Notebook on a nanobody against ParE

Target: Plasmid stabilization system protein ParE, from Micrococcales, possibly one domain of it: MTLRVGFHPDAVRELDDAIQWYDQGGQLRGARFRTDVNRVIDRLLEWPESAETIPDAPAGRVFRHAKVPHSHYRLVYYLTDEAVKIVAIAHERRMPLYWSGRD
Starting nanobody, the first parent sequence, numbered straight along the chain: QVQLQESGGGLVQAGGSLRLSCAASRSILFLFDVNWYRQPPGMQRELVATITRPGSTKYADSVKGRFTISRDRARNTVYLQMNSLKPEDTGVYYCNAILDSFGSGEEEDYWGQGTQVTVSS

This is the structural model for those sequences.
């Protein structure tokens, strides 16, 4: 069964904000960030359990995070039988587990 | 909300070419599967071409070999290059973008307003 990728609405908003930030630093920076995000998503769809688990995350789910290369962001996600569920595009300076209420 | 805008339509003689563009109000179009549909005069909207998030493409049989769907290098604009146009290609062309909705089981989809393509014989 091929996994799908799904995004929490707050993750979509965070991604849009991050892209706008990098675009202000030049078109190449935003393009690079988008390319790197897609590559991370592709890797997670192929190797869903490859990313490091997040300790102390809410009970009942195993949350993982994957670094977006050359950026200050990580994709935070959990897995279902059908999907990679992305809950956050988390900036490294945000409070730990700020996304934990997203389900 | 994502707003989509098509452009590049117009009047062209048979055998000519047009390039349609689909741009989004937000820089996240690269996450979406994007479809081009067309609605010929008096007919229902029909799927013309698809490009998925990873880049796979599919085409309606009626346009294979003549139309090409692609994304720009920044992956923020989707194009439909239409070559060897025929009067049968006349219609309103719509951009449609789809993202799987988290936890709802329904896909979020967005439609542009359409751009008219008229191919004269």
């Amino acid at each position: 069964m091929t996994l799908r990728v799904g995004f929490h609405p707050d993750a979509v908003r965070e991604l849009d904000d991050a892209i706008q930030w990098y675009d202000q630093g030049g078109q190449l920076r935003g393009a690079r960030f988008r390319t790197d995000v897609n590559r991370v998503i592709d890797r997670l769809l192929e190797w869903p359990e490859s990313a490091e688990t997040i300790p102390d995350a809410p009970a009942g789910r195993v949350f993982r995070h994957a670094k977006v290369p050359h950026s200050h962001y990580r994709l935070v996600y959990y897995l279902t039988d059908e999907a990679v569920k992305i809950v956050a595009i988390a900036h490294e300076r945000r409070m730990p587990l700020y996304w934990s209420g997203r389900d | 909300q994502v707003q989509l805008q098509e452009s590049g339509g117009g009047l062209v003689q048979a055998g000519g070419s047009l390039r349609l563009s689909c741009a989004a109000s937000r820089s996240i179009l690269f996450l979406f599967d994007v479809n081009w549909y067309r609605q010929p005069p008096g007919m229902q909207r029909e799927l013309v071409a698809t490009i998925t998030r990873p880049g796979s493409t599919k085409y309606a049989d009626s346009v294979k070999g003549r139309f090409t769907i692609s994304r720009d290098r920044a992956r923020n604009t989707v194009y439909l290059q239409m070559n060897s146009l025929k009067p049968e290609d006349t219609g309103v062309y719509y951009c449609n973008a789809i993202l799987d909705s988290f936890g709802s089981g329904e896909e979020e989809d967005y439609w542009g307003q359409g751009t008219q393509v008229t191919v004269s014989s």
Every structure and every binding outcome below was computed from modelled complexes of the two proteins; none was measured.

The first candidate carried S27T, in CDR1 of the nanobody. In the S27T variant, recognition of the target was predicted to be poorer than in the parent sequence, so serine stayed. Ser27 had used its backbone to hydrogen-bond the target's helical Asp16 and had rested against Ile19. Thr27 kept both contacts and added a hydrogen bond to the target's Arg34. Nearby, however, the binder's Phe30 lost its contact with target Leu15, and the backbone of binder Ala74 lost its hydrogen bond to Arg34. Possibly the new polar contact did not repay those losses.

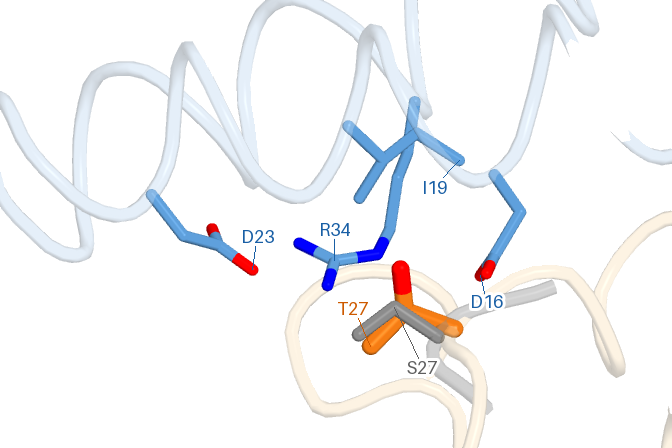
Close-up of S27T with the target's Asp16, Ile19 and Arg34 among the residues drawn; the old side chain is gray, the new one orange and the target blue. These views use one predicted model apiece and draw its polar contacts as dashes; the text follows the consensus of the predictions, so the two can differ.

The next candidate paired L99V with D100E, neighbors in CDR3. Here's the takeaway for L99V with D100E: binding was predicted to deteriorate, and neither mutation was kept. Leu99 had touched the target's Phe7, a strand residue, whereas Val99 made no lasting contact with the target. Glu100 preserved the salt bridge that Asp100 had formed with target Arg4 and added a second one to Lys85. In CDR1, Ile28 lost Asp16, and Phe30 lost Leu15 and Val37. Valine's smaller side chain may explain the lost Phe7 contact, but the two mutations came together and their effects can't be separated.

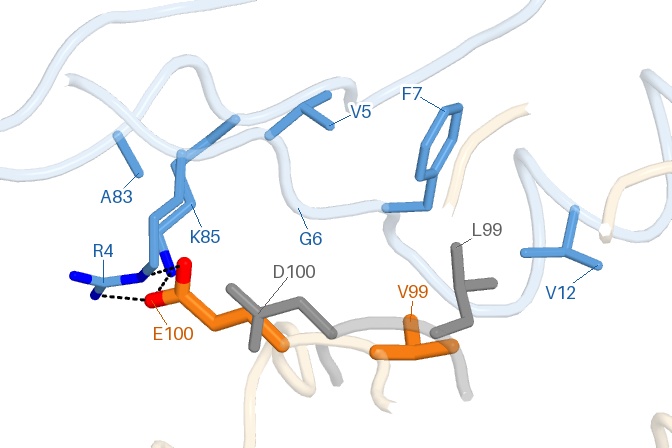
Close-up of L99V and D100E, with the target's Arg4, Phe7 and Lys85 among the residues drawn.

Next came L31N, in CDR1. LOG variant=L31N outcome: binder likely much looser than the parent sequence, which therefore stood. Leu31 had sat between two nonpolar target residues, Phe7 on a strand and Leu15 on a helix. With asparagine there, the model gave no placement worth trusting, so its new contacts could not be read. A likely reason is polarity: an amide is a poor substitute for a hydrocarbon side chain between phenylalanine and leucine.

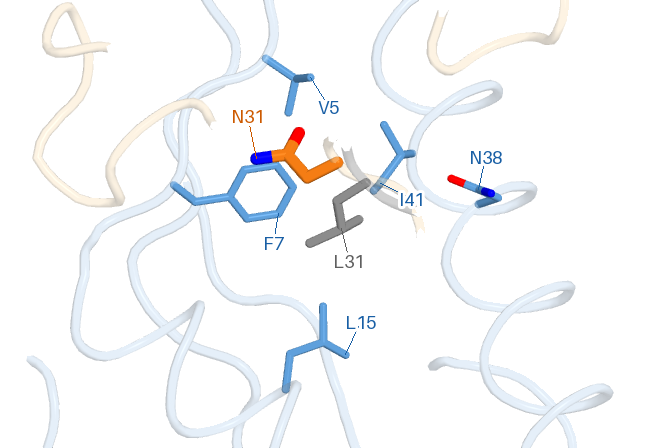
Close-up of L31N laid onto the earlier design's pose, with the target's Phe7 and Leu15 among the residues drawn.

Another candidate joined S27W in CDR1 to D100F in CDR3. In the S27W and D100F variant, recognition of the target was predicted to be poorer, and both mutations were set aside. Trp27 gave up the backbone hydrogen bond to Asp16 and the contact with Ile19, touching the target's Val12 instead. Phe100 lost the salt bridge to Arg4, though it lay against Arg4, Val5 and Gly6 and gained a backbone-to-backbone hydrogen bond with Phe7. Binder residue Phe30 again lost Leu15 and Val37. Loss of the charge pairing with Arg4 may have contributed, but the pair leaves each mutation's share unknown.

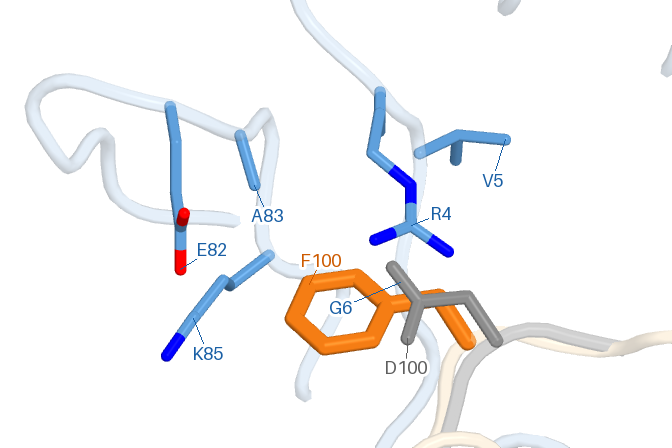
Close-up of D100F, with the target's Arg4, Val5 and Gly6 among the residues drawn.

Position 31 was then changed again, this time by L31P. Here's the takeaway for L31P: binding was predicted to deteriorate badly, and leucine was retained. The residue being replaced was the same CDR1 leucine that met target residues Phe7 and Leu15. No dependable pose emerged for Pro31, so there were no new contacts to compare. Proline is nonpolar but smaller than leucine and restricts the backbone, and either property could have disturbed this loop.

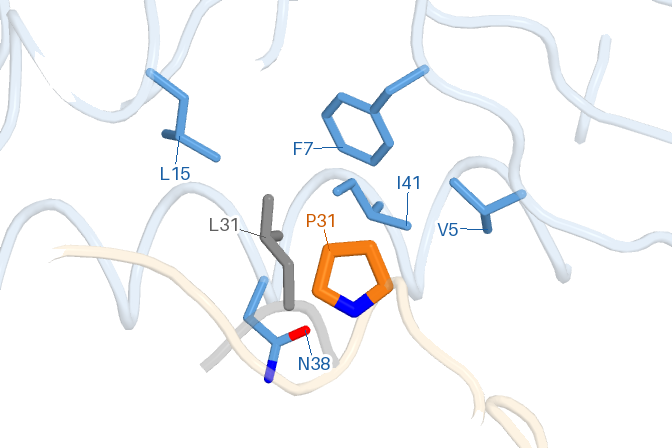
Close-up of L31P, with the target's Phe7 and Leu15 among the residues drawn.

The following candidate combined R53I, in CDR2, with G103K, in CDR3. LOG variant=R53I,G103K outcome: binder likely far looser than the parent sequence, which was left unchanged. Arg53 had done three things on one target helix: it hydrogen-bonded Asn38, lay against Ile41 and formed a salt bridge with Asp42. Gly103 had made no steady contact. The model was not confident in either new residue's placement. Isoleucine has no charge to offer Asp42, which probably mattered, although the accompanying lysine prevents a clean assignment.

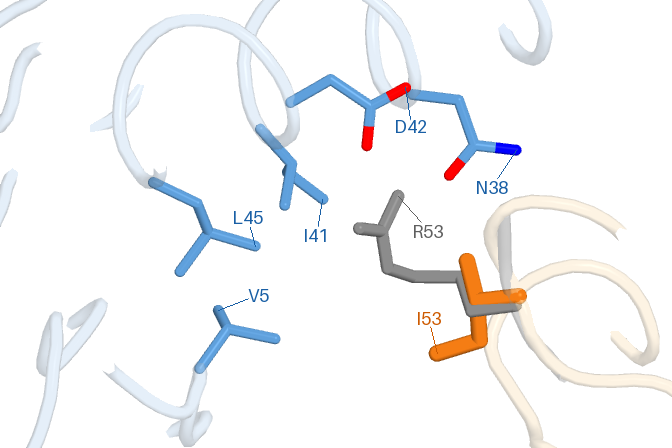
Close-up of R53I laid onto the earlier design's pose, with the target's Asn38, Ile41 and Asp42 among the residues drawn.

F30R followed, again in CDR1. In the F30R variant, recognition of the target was predicted to be much poorer, and phenylalanine remained in the parent sequence. Phe30 had reached a broad patch of target helix: Leu15, Ile19, Arg34, Val37 and Asn38. The model could not place Arg30 reliably. Arginine would bring positive charge to a largely nonpolar patch that already contains the target's own Arg34, so poor burial and charge repulsion are both plausible causes.

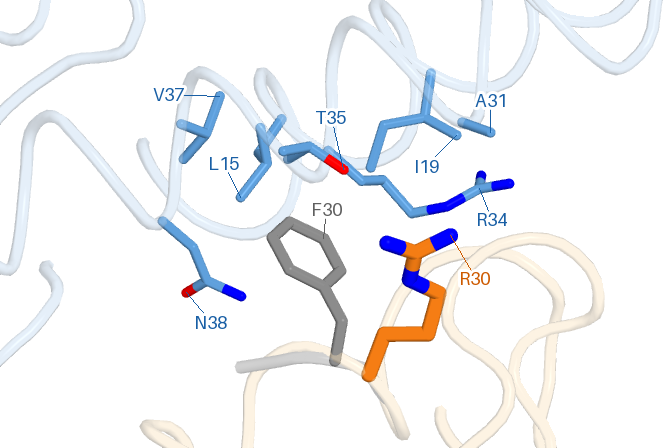
Close-up of F30R laid onto the earlier design's pose, with the target's Leu15, Ile19, Arg34 and Val37 among the residues drawn.

A further candidate at position 31 carried L31K. Here's the takeaway for L31K: binding was predicted to deteriorate sharply, so Leu31 was kept. The leucine's contacts with target residues Phe7 and Leu15 were again what was at stake, and again no trustworthy arrangement was found for the replacement. Lysine is long enough to cover nonpolar surface, but it ends in a positive charge, which neither Phe7 nor Leu15 can pair with. That mismatch is the probable cause.

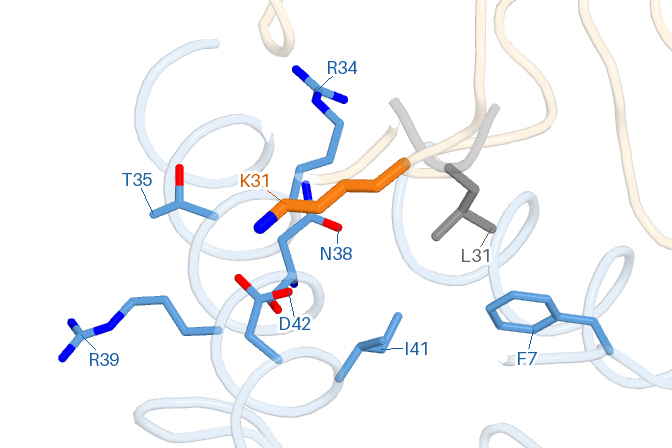
Close-up of L31K laid onto the earlier design's pose, with the target's Phe7 and Asn38 among the residues drawn.

F30Y was a much gentler change, retaining the aromatic ring and adding one hydroxyl. LOG variant=F30Y outcome: binder likely far looser than the parent sequence, so the phenylalanine stayed. Phe30's contacts with the target's Leu15, Ile19, Arg34, Val37 and Asn38 could not be compared with those of Tyr30, because the modelled pose was not reliable. The added polar group may be unwelcome beside Leu15, Ile19 and Val37. That would also be consistent with the result for arginine.

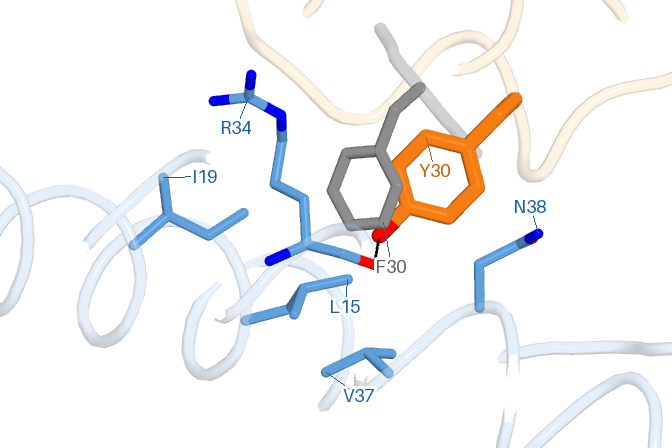
Close-up of F30Y, with the target's Leu15, Ile19, Arg34, Val37 and Asn38 drawn.

R53K tested CDR2 alone, with the positive charge preserved. In the R53K variant, recognition of the target was predicted to be much poorer, and Arg53 was retained. Arginine had combined a hydrogen bond to target Asn38, contact with Ile41 and a salt bridge to Asp42. The model found no convincing placement for Lys53. Since lysine also carries a positive charge, charge alone seems insufficient here; arginine's larger head group, with more hydrogen-bonding capacity, may be what lets it serve several partners.

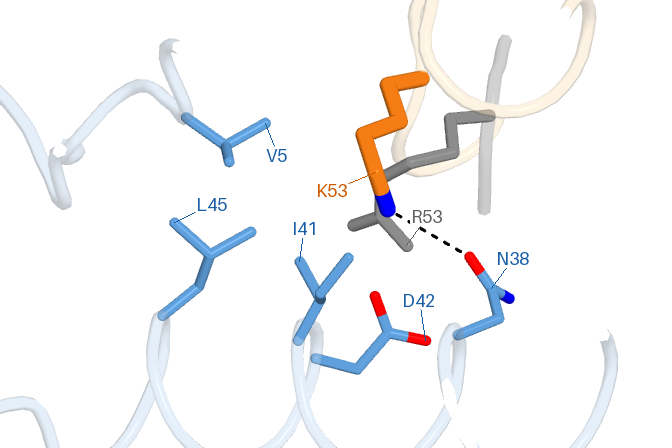
Close-up of R53K, with the target's Asn38, Ile41 and Asp42 among the residues drawn.

The next candidate changed two adjacent CDR1 residues, S27H and I28T. Here's the takeaway for S27H with I28T: binding was predicted to improve, and the double mutant became the new parent sequence. His27 kept the backbone hydrogen bond to target Asp16, gained another to Arg34, and touched Asp16, Ile19 and Gln20. Thr28 held the Leu15 and Asp16 contacts of Ile28 and added Val12. In CDR3, the side chain of Ser101 now hydrogen-bonded the backbone of target Phe7, and Phe102 reached Ile86. Ala74 lost its bond to Arg34. Histidine's larger, polar ring probably suits the mixed surface around Asp16 and Gln20, but the credit belongs to the pair.

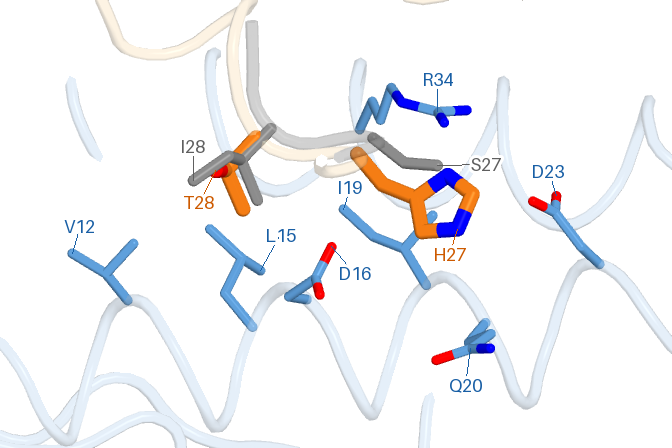
Close-up of S27H and I28T, with the target's Val12, Leu15, Asp16, Ile19 and Gln20 among the residues drawn.

On this new parent, L31V exchanged one nonpolar side chain for a smaller one. LOG variant=L31V outcome: binder likely far looser than the parent sequence, and Leu31 was kept. Val31 still touched both Phe7 and Leu15 of the target. Elsewhere, His27 lost its backbone bond to Arg34, Ser101 lost its bond to the Phe7 backbone, and Phe102 lost its backbone-to-backbone bond with Phe7. Valine is one carbon shorter, so it may fill the space less completely, though the contacts alone do not explain so large a drop.

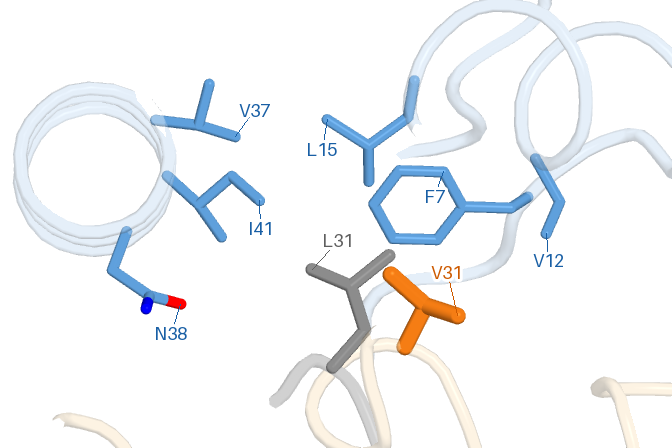
Close-up of L31V, with the target's Phe7 and Leu15 among the residues drawn.

F32Y lay one position further along CDR1. In the F32Y variant, recognition of the target was predicted to be better, and the mutation was carried forward. Neither Phe32 nor Tyr32 made a steady contact with the target. In fact, some CDR3 contacts disappeared: Ser101 lost its hydrogen bond to Phe7, and Phe102 no longer touched Gly6 or Ile86. The interface therefore gives no explanation for the gain. An effect within the nanobody is possible, but nothing here demonstrates it.

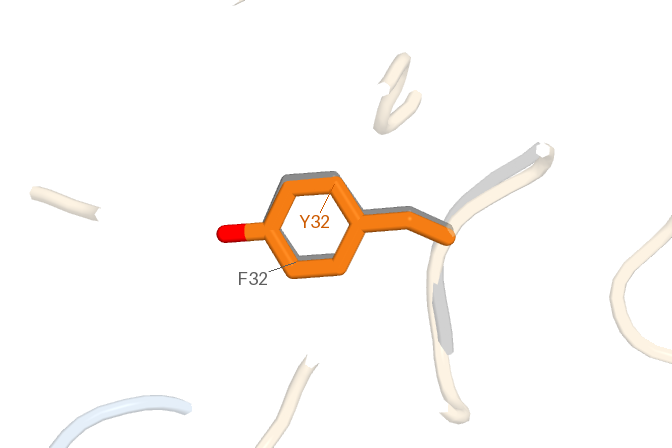
Close-up of F32Y, with no target residue close enough to be drawn.

E108G then altered the far end of CDR3. Here's the takeaway for E108G: binding was predicted to improve, and glycine entered the parent sequence. Neither the glutamate nor the glycine had a steady target contact of its own. Elsewhere in the loop, Asp100 and Phe102 came to rest against the target's Gly6, and Ser101 regained its side-chain hydrogen bond to the Phe7 backbone. Glycine is small, uncharged and flexible, so it may have let the loop settle more closely, an indirect effect that remains a guess.

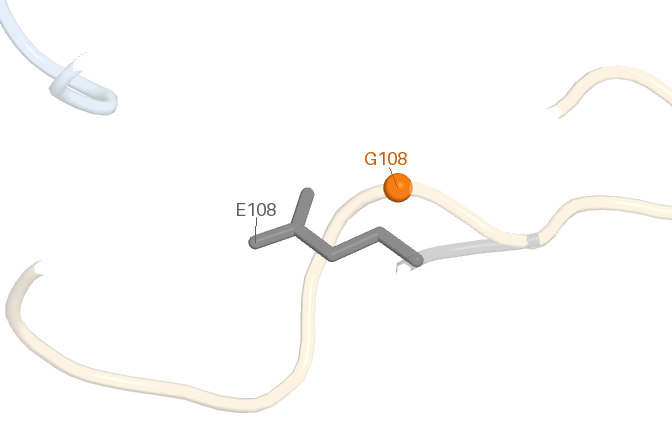
Close-up of E108G, with no target residue close enough to be drawn.

T28I restored the original isoleucine while leaving His27 in place. LOG variant=T28I outcome: binder likely looser than the parent sequence, so Thr28 stayed. Ile28 touched the same three target residues as threonine: Val12, Leu15 and Asp16. The one recorded loss was next door, where His27 no longer lay against Asp16. Threonine's hydroxyl may be more at ease than a purely nonpolar side chain near that acidic residue. This comparison supports threonine beside His27, but does not measure what histidine contributes.

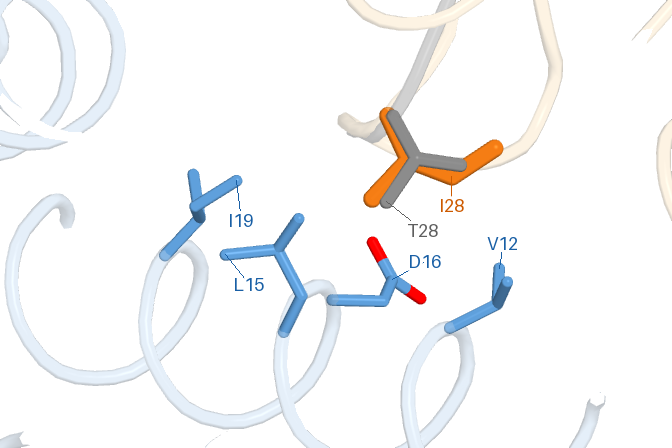
Close-up of T28I, with the target's Val12, Leu15, Asp16 and Ile19 drawn.

S101L brought a larger, nonpolar side chain to the middle of CDR3. In the S101L variant, recognition of the target was predicted to be better, and leucine was adopted. Ser101 had hydrogen-bonded the backbone of target Phe7. Leu101 gave up that bond and instead lay against Phe7 and Pro9. Both are nonpolar, so the exchange of one hydrogen bond for greater hydrophobic contact is a reasonable explanation.

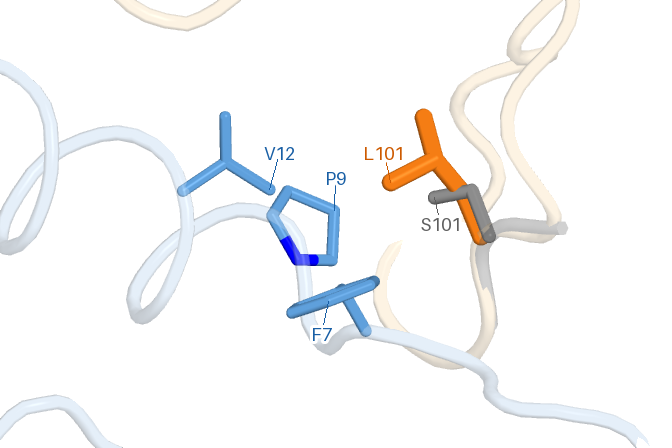
Close-up of S101L, with the target's Phe7, Pro9 and Val12 drawn.

That last candidate was the overall best. It carried S27H, I28T, F32Y, S101L and E108G, and was predicted to bind far better than the starting nanobody, with a confidently modelled interface.
Final sequence: QVQLQESGGGLVQAGGSLRLSCAASRHTLFLYDVNWYRQPPGMQRELVATITRPGSTKYADSVKGRFTISRDRARNTVYLQMNSLKPEDTGVYYCNAILDLFGSGEEGDYWGQGTQVTVSS

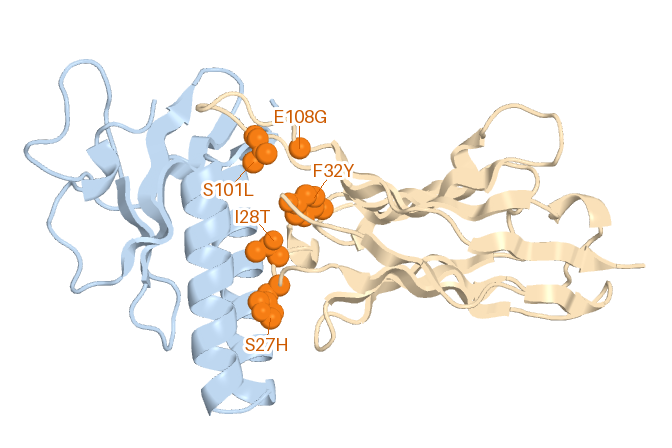
The whole final complex, with the target pale blue, the binder pale orange and the side chains that differ from the start shown as orange spheres.

Taken together, the predictions favored a binder with a nonpolar center and well-placed polar contacts around it. In CDR1, Phe30 and Leu31 appeared least replaceable. Position 30 favored an aromatic side chain without a hydroxyl or charge, against the target's Leu15, Ile19 and Val37. Position 31 favored leucine itself against Phe7 and Leu15; polar, charged, proline and even valine replacements were all predicted to be much worse. In CDR2, Arg53 served Asn38, Ile41 and Asp42 together, and lysine's charge alone did not replace it.

Around Asp16, His27 with Thr28 was the favored pair. Threonine was supported by its own comparison, while histidine's separate value remained unsettled. In CDR3, a nonpolar side chain at 101 suited Phe7 and Pro9, and Phe102 covered a wide area from Gly6 to Val87. Keeping Leu99 against Phe7 and Asp100 paired with Arg4 looked prudent, although changes at those positions were tried only alongside others. Tyr32 and Gly108 were favored without touching the target, a reminder that useful mutations can lie outside the contact surface. The main things to avoid were polar or charged groups at 30 and 31, and the loss of arginine at 53.